# Fitting a small helical binder to chorismate mutase

The surface we want to cover lies on a chorismate mutase from Chloroflexota, and it is formed mostly by two stretches of helix and their neighbouring loops. It mixes exposed hydrophobic side chains with hydroxyl groups, acids and arginines.

Here is the target, which may be one domain of the enzyme: MSNTPTNYILGIRGATTATENTSAAILDATEELLKSIVDANEINLNEIAAVFLTATTDLNAAFPATAARVRLSWENIALMDGPHMDVPGSQPRCIRALILVNSSKNSTNVENIYLHEAKNLKTQAEDITDKT

Here is our starting minibinder, 93 residues long: GLNLFLFLAGLGDKEEAKEVYERIVRLLERDMDDHETRFDVVFIFVERLAKNLGLSDEEADEIHQELLERVADAKSPEEIIEILAEFGEDFLR

Predicted starting complex, target first:
Amino acid sequence: MSNTPTNYILGIRGATTATENTSAAILDATEELLKSIVDANEINLNEIAAVFLTATTDLNAAFPATAARVRLSWENIALMDGPHMDVPGSQPRCIRALILVNSSKNSTNVENIYLHEAKNLKTQAEDITDKT
Amino acid sequence: GLNLFLFLAGLGDKEEAKEVYERIVRLLERDMDDHETRFDVVFIFVERLAKNLGLSDEEADEIHQELLERVADAKSPEEIIEILAEFGEDFLR
């Protein structure tokens, strides 16, 4: 039992923005983000242990998890969504994902996915460390 | 029931209408009392309506919110299905 072959639980992150606060825009953005994470990391759905989704409070027209259930048909995957903390100056209209996967691969091969205006959030964080 | 399927088929592609109808029935049979399941069911119906009638996202969201209110007190999958069918038929009049 203690010498089970290496199976990792990997956390794969992503973020994106919706164009506006409508059900269609929220679900389009979430679907795109989840597909991008799955494709980039070559995830088999049966390897997913759980998915956590957040949306900033300016996005309240839909549950992001509806995209996983309805658009992607992730019917047997544990999904949880909730509001993101409302810290002033944070990226508006932002949807974030954390996907936990069972893997034989180590975390150095994980591809975190940042789309649309969430690319700017990652770029801004990197630029802070580069500014002189 | 059958009235919702016939409404959906009247909007357009009969094969797509069958898929939409069957998806709604499956979701309601699994957990019609779950608030997120009701949201998903109404969303599927409204997305189909909006696609076939060229509704804006804002119009679709208004309809979605109205339908969520109409189904709030439903006690069975059949009641929700009947509400959707009646709404669709009334909407086109």
């Amino acid at each position: 039992m203690s010498n089970t072959p290496t199976n990792y639980i990997l956390g794969i992150r992503g973020a994106t923005t919706a164009t506006e606060n409508t059900s269609a825009a929220i679900l389009d953005a979430t679907e795109e983000l989840l597909k991008s994470i799955v494709d980039a990391n070559e995830i088999n759905l049966n390897e997913i242990a759980a998915v956590f989704l957040t949306a900033t409070t300016d996005l309240n027209a839909a549950f992001p998890a509806t995209a996983a259930r309805v658009r992607l048909s992730w019917e047997n995957i544990a999904l949880m969504d909730g509001p993101h903390m409302d810290v002033p100056g944070s990226q508006p209209r932002c949807i974030r994902a954390l996907i936990l996967v069972n893997s034989s691969k180590n975390s150095t091969n994980v591809e975190n996915i940042y789309l649309h205006e969430a690319k700017n959030l990652k770029t801004q964080a990197e630029d802070i460390t580069d500014k002189t | 029931g059958l009235n919702l399927f016939l409404f959906l088929a009247g909007l357009g592609d009969k094969e797509e209408a069958k898929e939409v109808y069957e998806r709604i029935v499956r979701l309601l049979e699994r957990d019609m009392d779950d608030h997120e399941t009701r949201f998903d069911v109404v969303f599927i119906f409204v997305e189909r309506l909006a696609k076939n009638l060229g509704l804006s996202d804002e119009e679709a969201d208004e309809i979605h919110q109205e339908l969520l209110e109409r189904v709030a007190d439903a006690k069975s999958p059949e009641e929700i299905i009947e509400i959707l069918a009646e709404f669709g038929e009334d909407f086109l009049r």

Every structure and every verdict on binding here is a prediction, with no experiment behind it. At each step a script makes one or more swaps in the working design, meaning the best one so far, and only a variant that ranks higher takes its place. Swaps are always in the binder.

## Helix 4 and the target's E20 loop

We begin with D57N. The binder's D57, on helix 4, rests against the target's T22, close to the negative charge of target E20. The variant ranks higher and becomes the working design. N57 stays against T22 and hydrogen-bonds to both T22 and E20, so the amide probably turns a repulsion into an attraction with little change in shape.

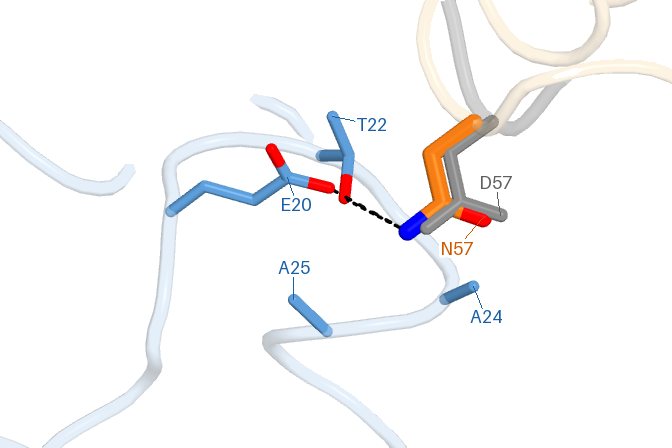
D57N beside target E20 and T22, with the old side chain in gray, the new one in orange and the target's residues in blue. Throughout, dashed lines are the polar contacts of just the one model drawn; the text counts only contacts that most of the models share.

## Helix 3 and the target's arginines

Next come E36D and E47R, both on helix 3. Binder E36 lies against target F63 and forms a salt bridge with R69, near the target's acidic D81, while binder E47 pairs with target R71. This version ranks far lower, and it cannot be placed reliably on the target. A shorter acid may struggle to reach R69, and one arginine may repel another, but we cannot separate the two effects.

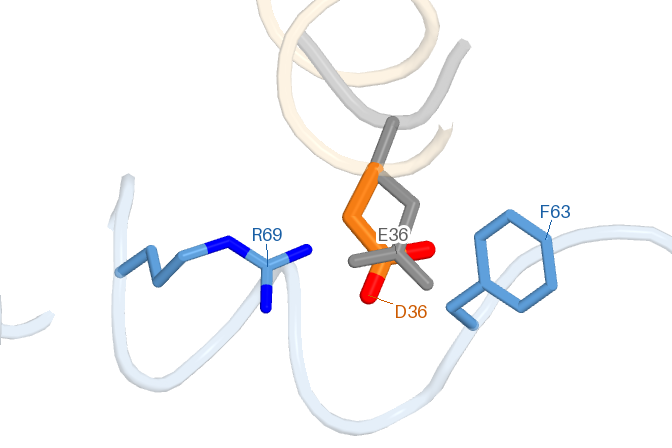
E36D with target F63 and R69.

Now take F43Y alone, where the binder's phenylalanine sits against target S23 and L27. The result ranks lower. The tyrosine keeps L27, leaves S23, meets T66 and V70, and hydrogen-bonds to R71. Elsewhere, binder R23 gains a salt bridge with target E75, while binder N57 loses its bond to E20. Accommodating the hydroxyl in this design may shift the fit at a net cost.

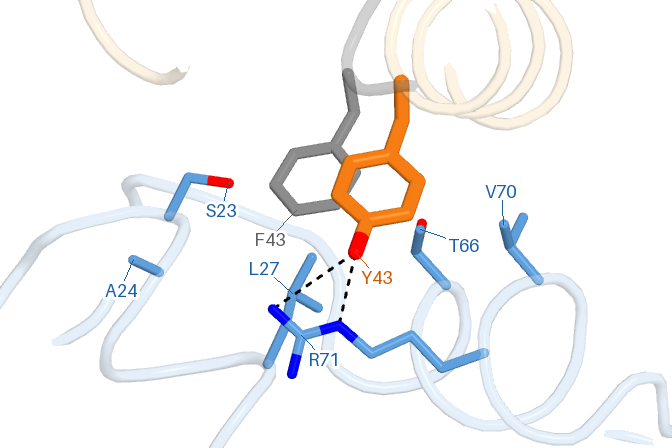
F43Y among target S23, L27, T66, V70 and R71.

## Around the target's S23, F63 and E75

This step combines E36W, N57Y and D61N. We know binder E36 meets F63 and R69, and binder N57 meets E20 and T22. Binder D61 nestles against target T22 and S23, hydrogen-bonding to both the backbone and the side chain of S23. The trio ranks far lower. No dependable bound arrangement emerges, so contacts cannot tell us which swap is responsible.

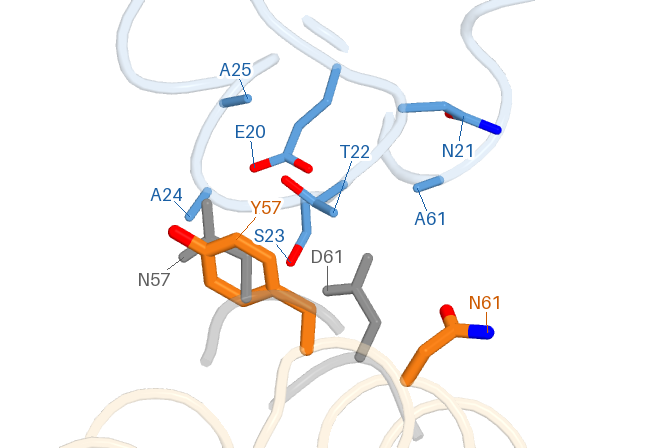
N57Y and D61N near target E20, T22 and S23.

What about E36Y with D61T? Again we replace the binder's acids facing target R69 and S23. The pair ranks far lower. Y36 touches F63 and R69 and hydrogen-bonds to D81, but the salt bridge is gone. T61 keeps only the bond to the S23 backbone, and binder F39 comes away from target A62 and T66, although binder F43 picks up T66. Any of those losses could contribute.

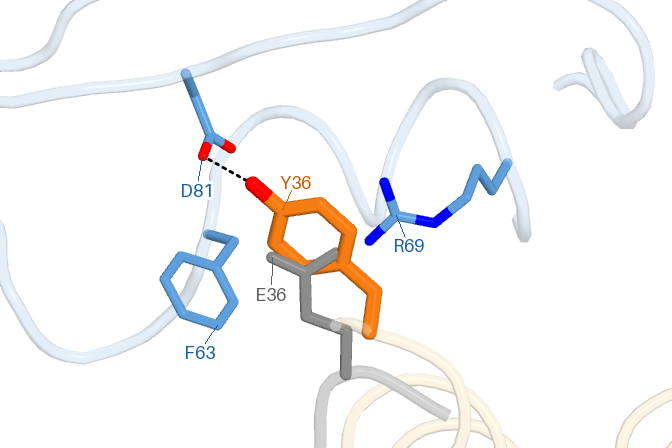
E36Y with target F63, R69 and D81.

We turn to R30Y and D61M. Binder R30, on helix 2, forms a salt bridge with target E75, and D61 holds target S23. This combination ranks far lower, with no trustworthy placement on the target. Methionine cannot reproduce the aspartate's hydrogen bonds, which is one plausible cause; removing the arginine's charge is another.

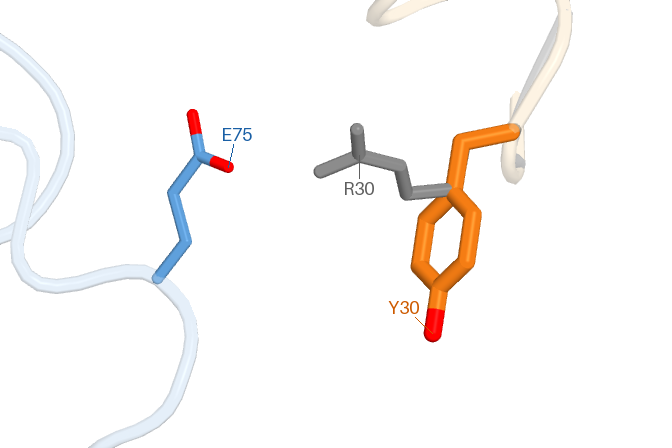
R30Y near target E75, with the variant laid onto the earlier design's pose.

Consider E36N, E58D and D61N together. Binder E36 and D61 have their familiar partners, R69 and S23, and binder E58 sits near the like charge of target E20. The variant ranks far lower. N36 touches R69 without a salt bridge and loses F63, while D58 still puts an acid near E20. N61 keeps both hydrogen bonds to S23, and binder H64 adds another. Hydrogen bonds alone, it seems, do not make up for what these swaps remove.

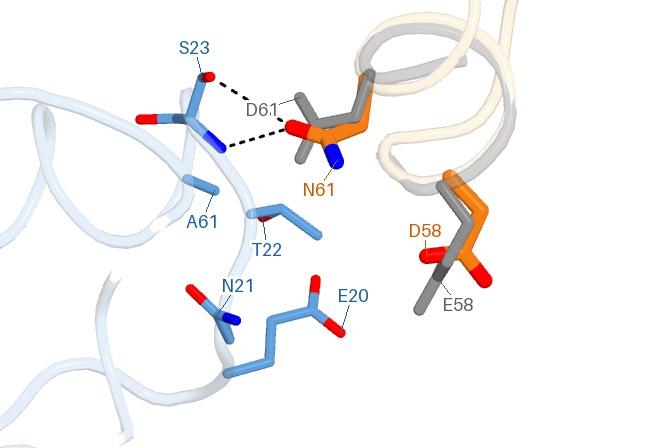
D61N and E58D beside target E20, T22 and S23.

R30K and D61E each preserve a charge, the first in the bridge to target E75 and the second at target S23. Together they rank lower. K30 only grazes E75, and E61 keeps the hydrogen bonds but no longer sits snugly against S23. Reach and shape probably matter at one or both positions.

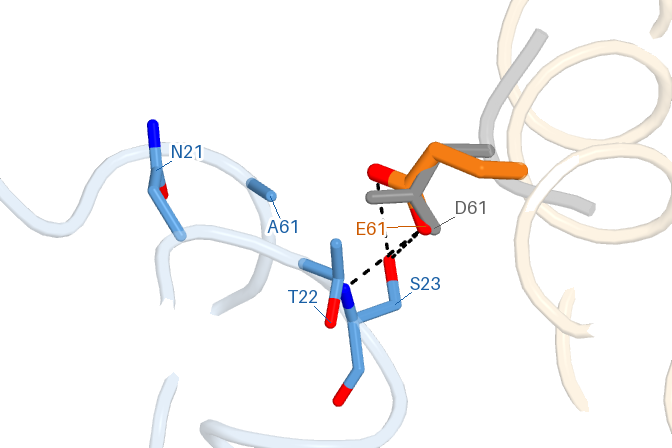
D61E with target N21, T22 and S23.

## The edge from the target's E20 to S23

Our working design still carries only D57N when we try G1S and E58Q. Binder G1 has no lasting contact with the target, and E58 is the acid near target E20. The pair ranks higher, and we keep both swaps. S1 makes no steady contact either, and Q58 just brushes target T22. Relief of charge repulsion is the likeliest explanation, though neither swap is tested alone.

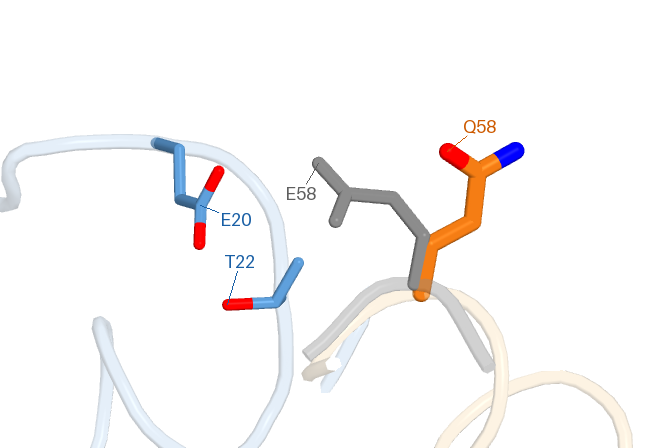
E58Q near target E20 and T22.

Then comes N57D, replacing the binder's asparagine that bonds to target E20 and rests on T22. The reversal ranks lower. D57 touches target T22 and A24, but it brings a negative charge back beside E20. Having seen this swap in both directions, we can reasonably infer that the site prefers the neutral amide.

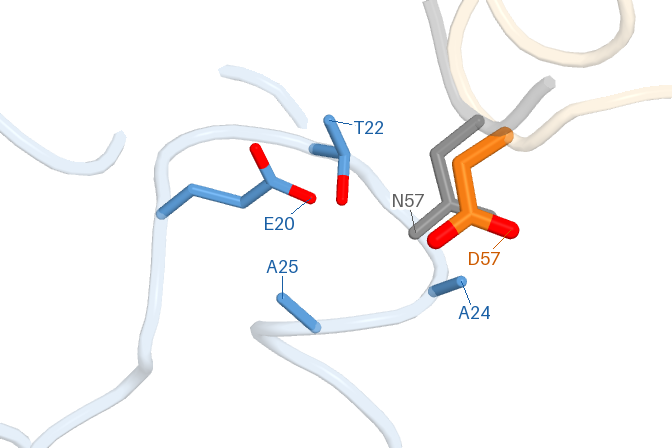
N57D with target E20, T22 and A24.

D61A, on its own, trims the side chain that lies against target T22 and hydrogen-bonds to S23. It ranks far lower. The alanine keeps no stable contact with the target. This step isolates binder position 61, and it suggests that the aspartate is an anchor: a carboxylate is well suited to accepting bonds from a backbone NH and a serine hydroxyl at once.

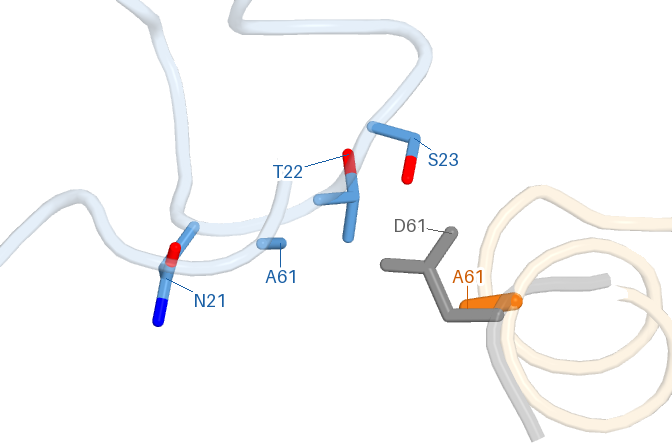
D61A beside target T22 and S23.

## The centre, around the target's T66 and V70

Here we have R23Q, F39M and D40N. Binder R23 touches target V70 and bonds to its backbone, and binder F39 covers target A62, F63 and T66. Binder D40 hydrogen-bonds to T66, touches V70 and forms a salt bridge with R69. The set ranks far lower. Q23 keeps the backbone bond, M39 reaches only F63, and N40 retains the T66 bond but loses the bridge. Thinner hydrophobic cover and the missing charge may both count.

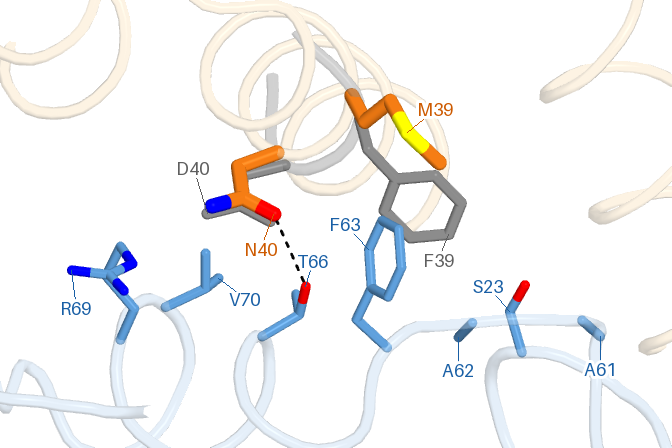
D40N and F39M with target A62, F63, T66, R69 and V70.

R23Q appears again, now with E47D, so we alter the binder's contact with target V70 and its salt bridge to R71. The ranking is about level, and the working design stays as it is. Both new side chains scarcely reach those partners, which suggests that neither original contact is essential.

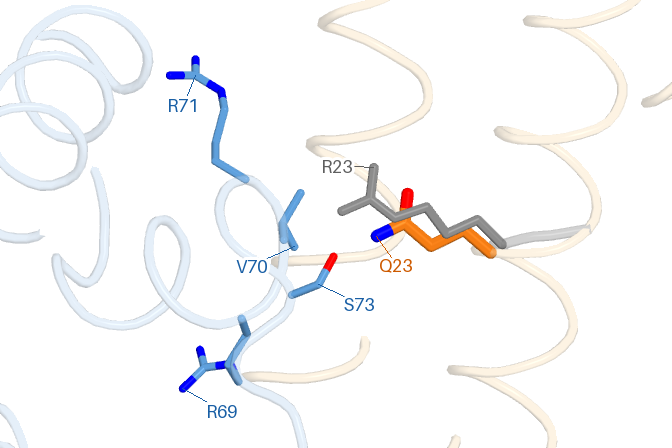
R23Q near target R69, V70 and R71.

Pair R23Q with D40E instead, changing the arginine on target V70 and the aspartate among T66, R69 and V70. This one ranks lower. Q23 again only skims V70. E40 preserves the hydrogen bond and the salt bridge, but binder F39 loses touch with T66. Given the previous step, we may suspect that the longer acid crowds its neighbour, although D40E is never tried alone.

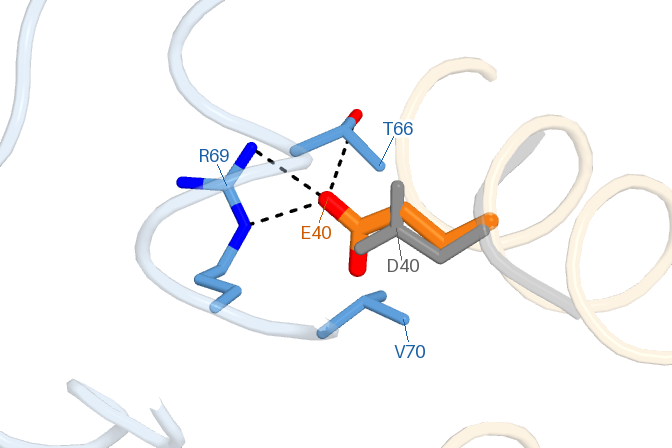
D40E among target T66, R69 and V70.

## Helix 2 and its neighbours

Now we make V20G and R23L. Binder V20 has no regular partner on the target, while R23 leans on target V70 and bonds to its backbone. The variant ranks higher, so both swaps go forward. L23 rests on V70 without the hydrogen bond, and G20 has no steady contact. Leucine against valine is a sensible hydrophobic match, but the glycine could also contribute indirectly.

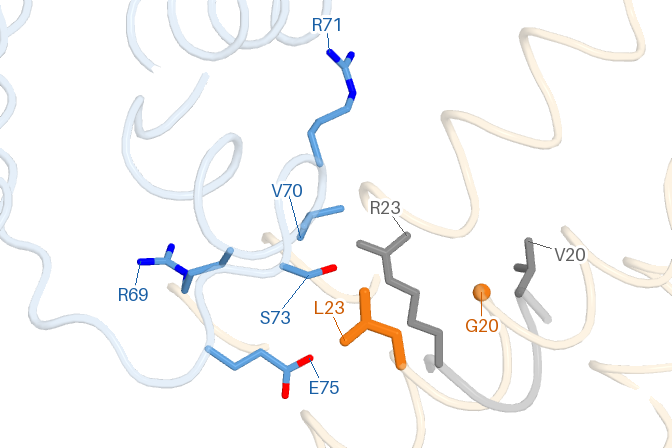
R23L and V20G with target V70 and E75.

The next step brings I24A, F43Y and E62A. Binder I24 and E62 make no consistent target contact, and F43 still lies on target S23 and L27. This ranks higher, and all three join the working design. Y43 now hydrogen-bonds to R71 while keeping both S23 and L27. Binder L23 also reaches target E75, binder R30 bonds to the E75 backbone, and binder E47 settles against R71.

Remember that F43Y alone ranks lower in the earlier design. The alanines, or the swaps kept since then, may let the tyrosine sit differently, but we cannot assign the credit.

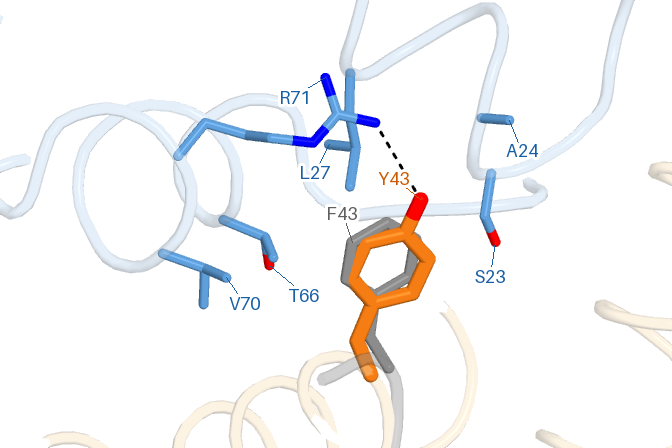
F43Y with target S23, L27 and R71.

Take E22D and V42T, at two binder positions without persistent target contacts. The design ranks about the same, and we keep neither swap. The new residues do not engage the target either. Binder Y43 loses its hydrogen bond to R71, which hints that this bond alone is not decisive.

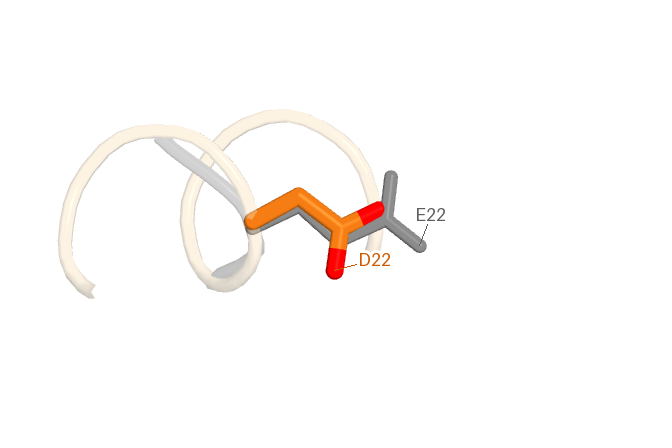
E22D, with no target residue close enough to be drawn.

## The whole interface

The best design overall carries G1S, V20G, R23L, I24A, F43Y, D57N, E58Q and E62A. It ranks far higher than the start, and its interface is predicted with confidence.

Here is its sequence: SLNLFLFLAGLGDKEEAKEGYELAVRLLERDMDDHETRFDVVYIFVERLAKNLGLSNQEADAIHQELLERVADAKSPEEIIEILAEFGEDFLR

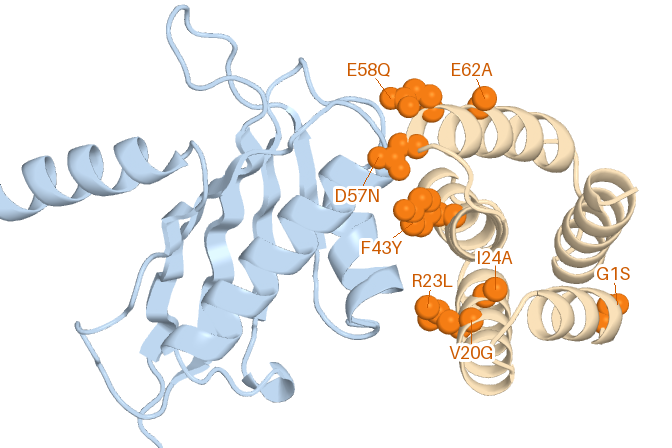
The final complex, with the target in pale blue, the binder in pale orange and side chains that differ from the start as orange spheres.

So what does this target want? On the binder's helix 4, the predictions favor an aspartate at 61 to hold target S23, and neutral amides at 57 and probably 58, which both end up hydrogen-bonded to target E20. On helix 3, they favor aromatic rings at 39, over target A62, F63 and T66, and at 43, against target S23 and L27, where the choice of phenylalanine or tyrosine depends on context. They also favor keeping binder E36 and D40 paired with target R69, and a leucine at binder 23 against target V70, although the evidence for 23, 36, 39 and 40 comes from combined swaps.

By the same predictions, we should avoid acids facing target E20, any of the tested replacements for binder D61, and neutralizing or resizing the acids around target R69.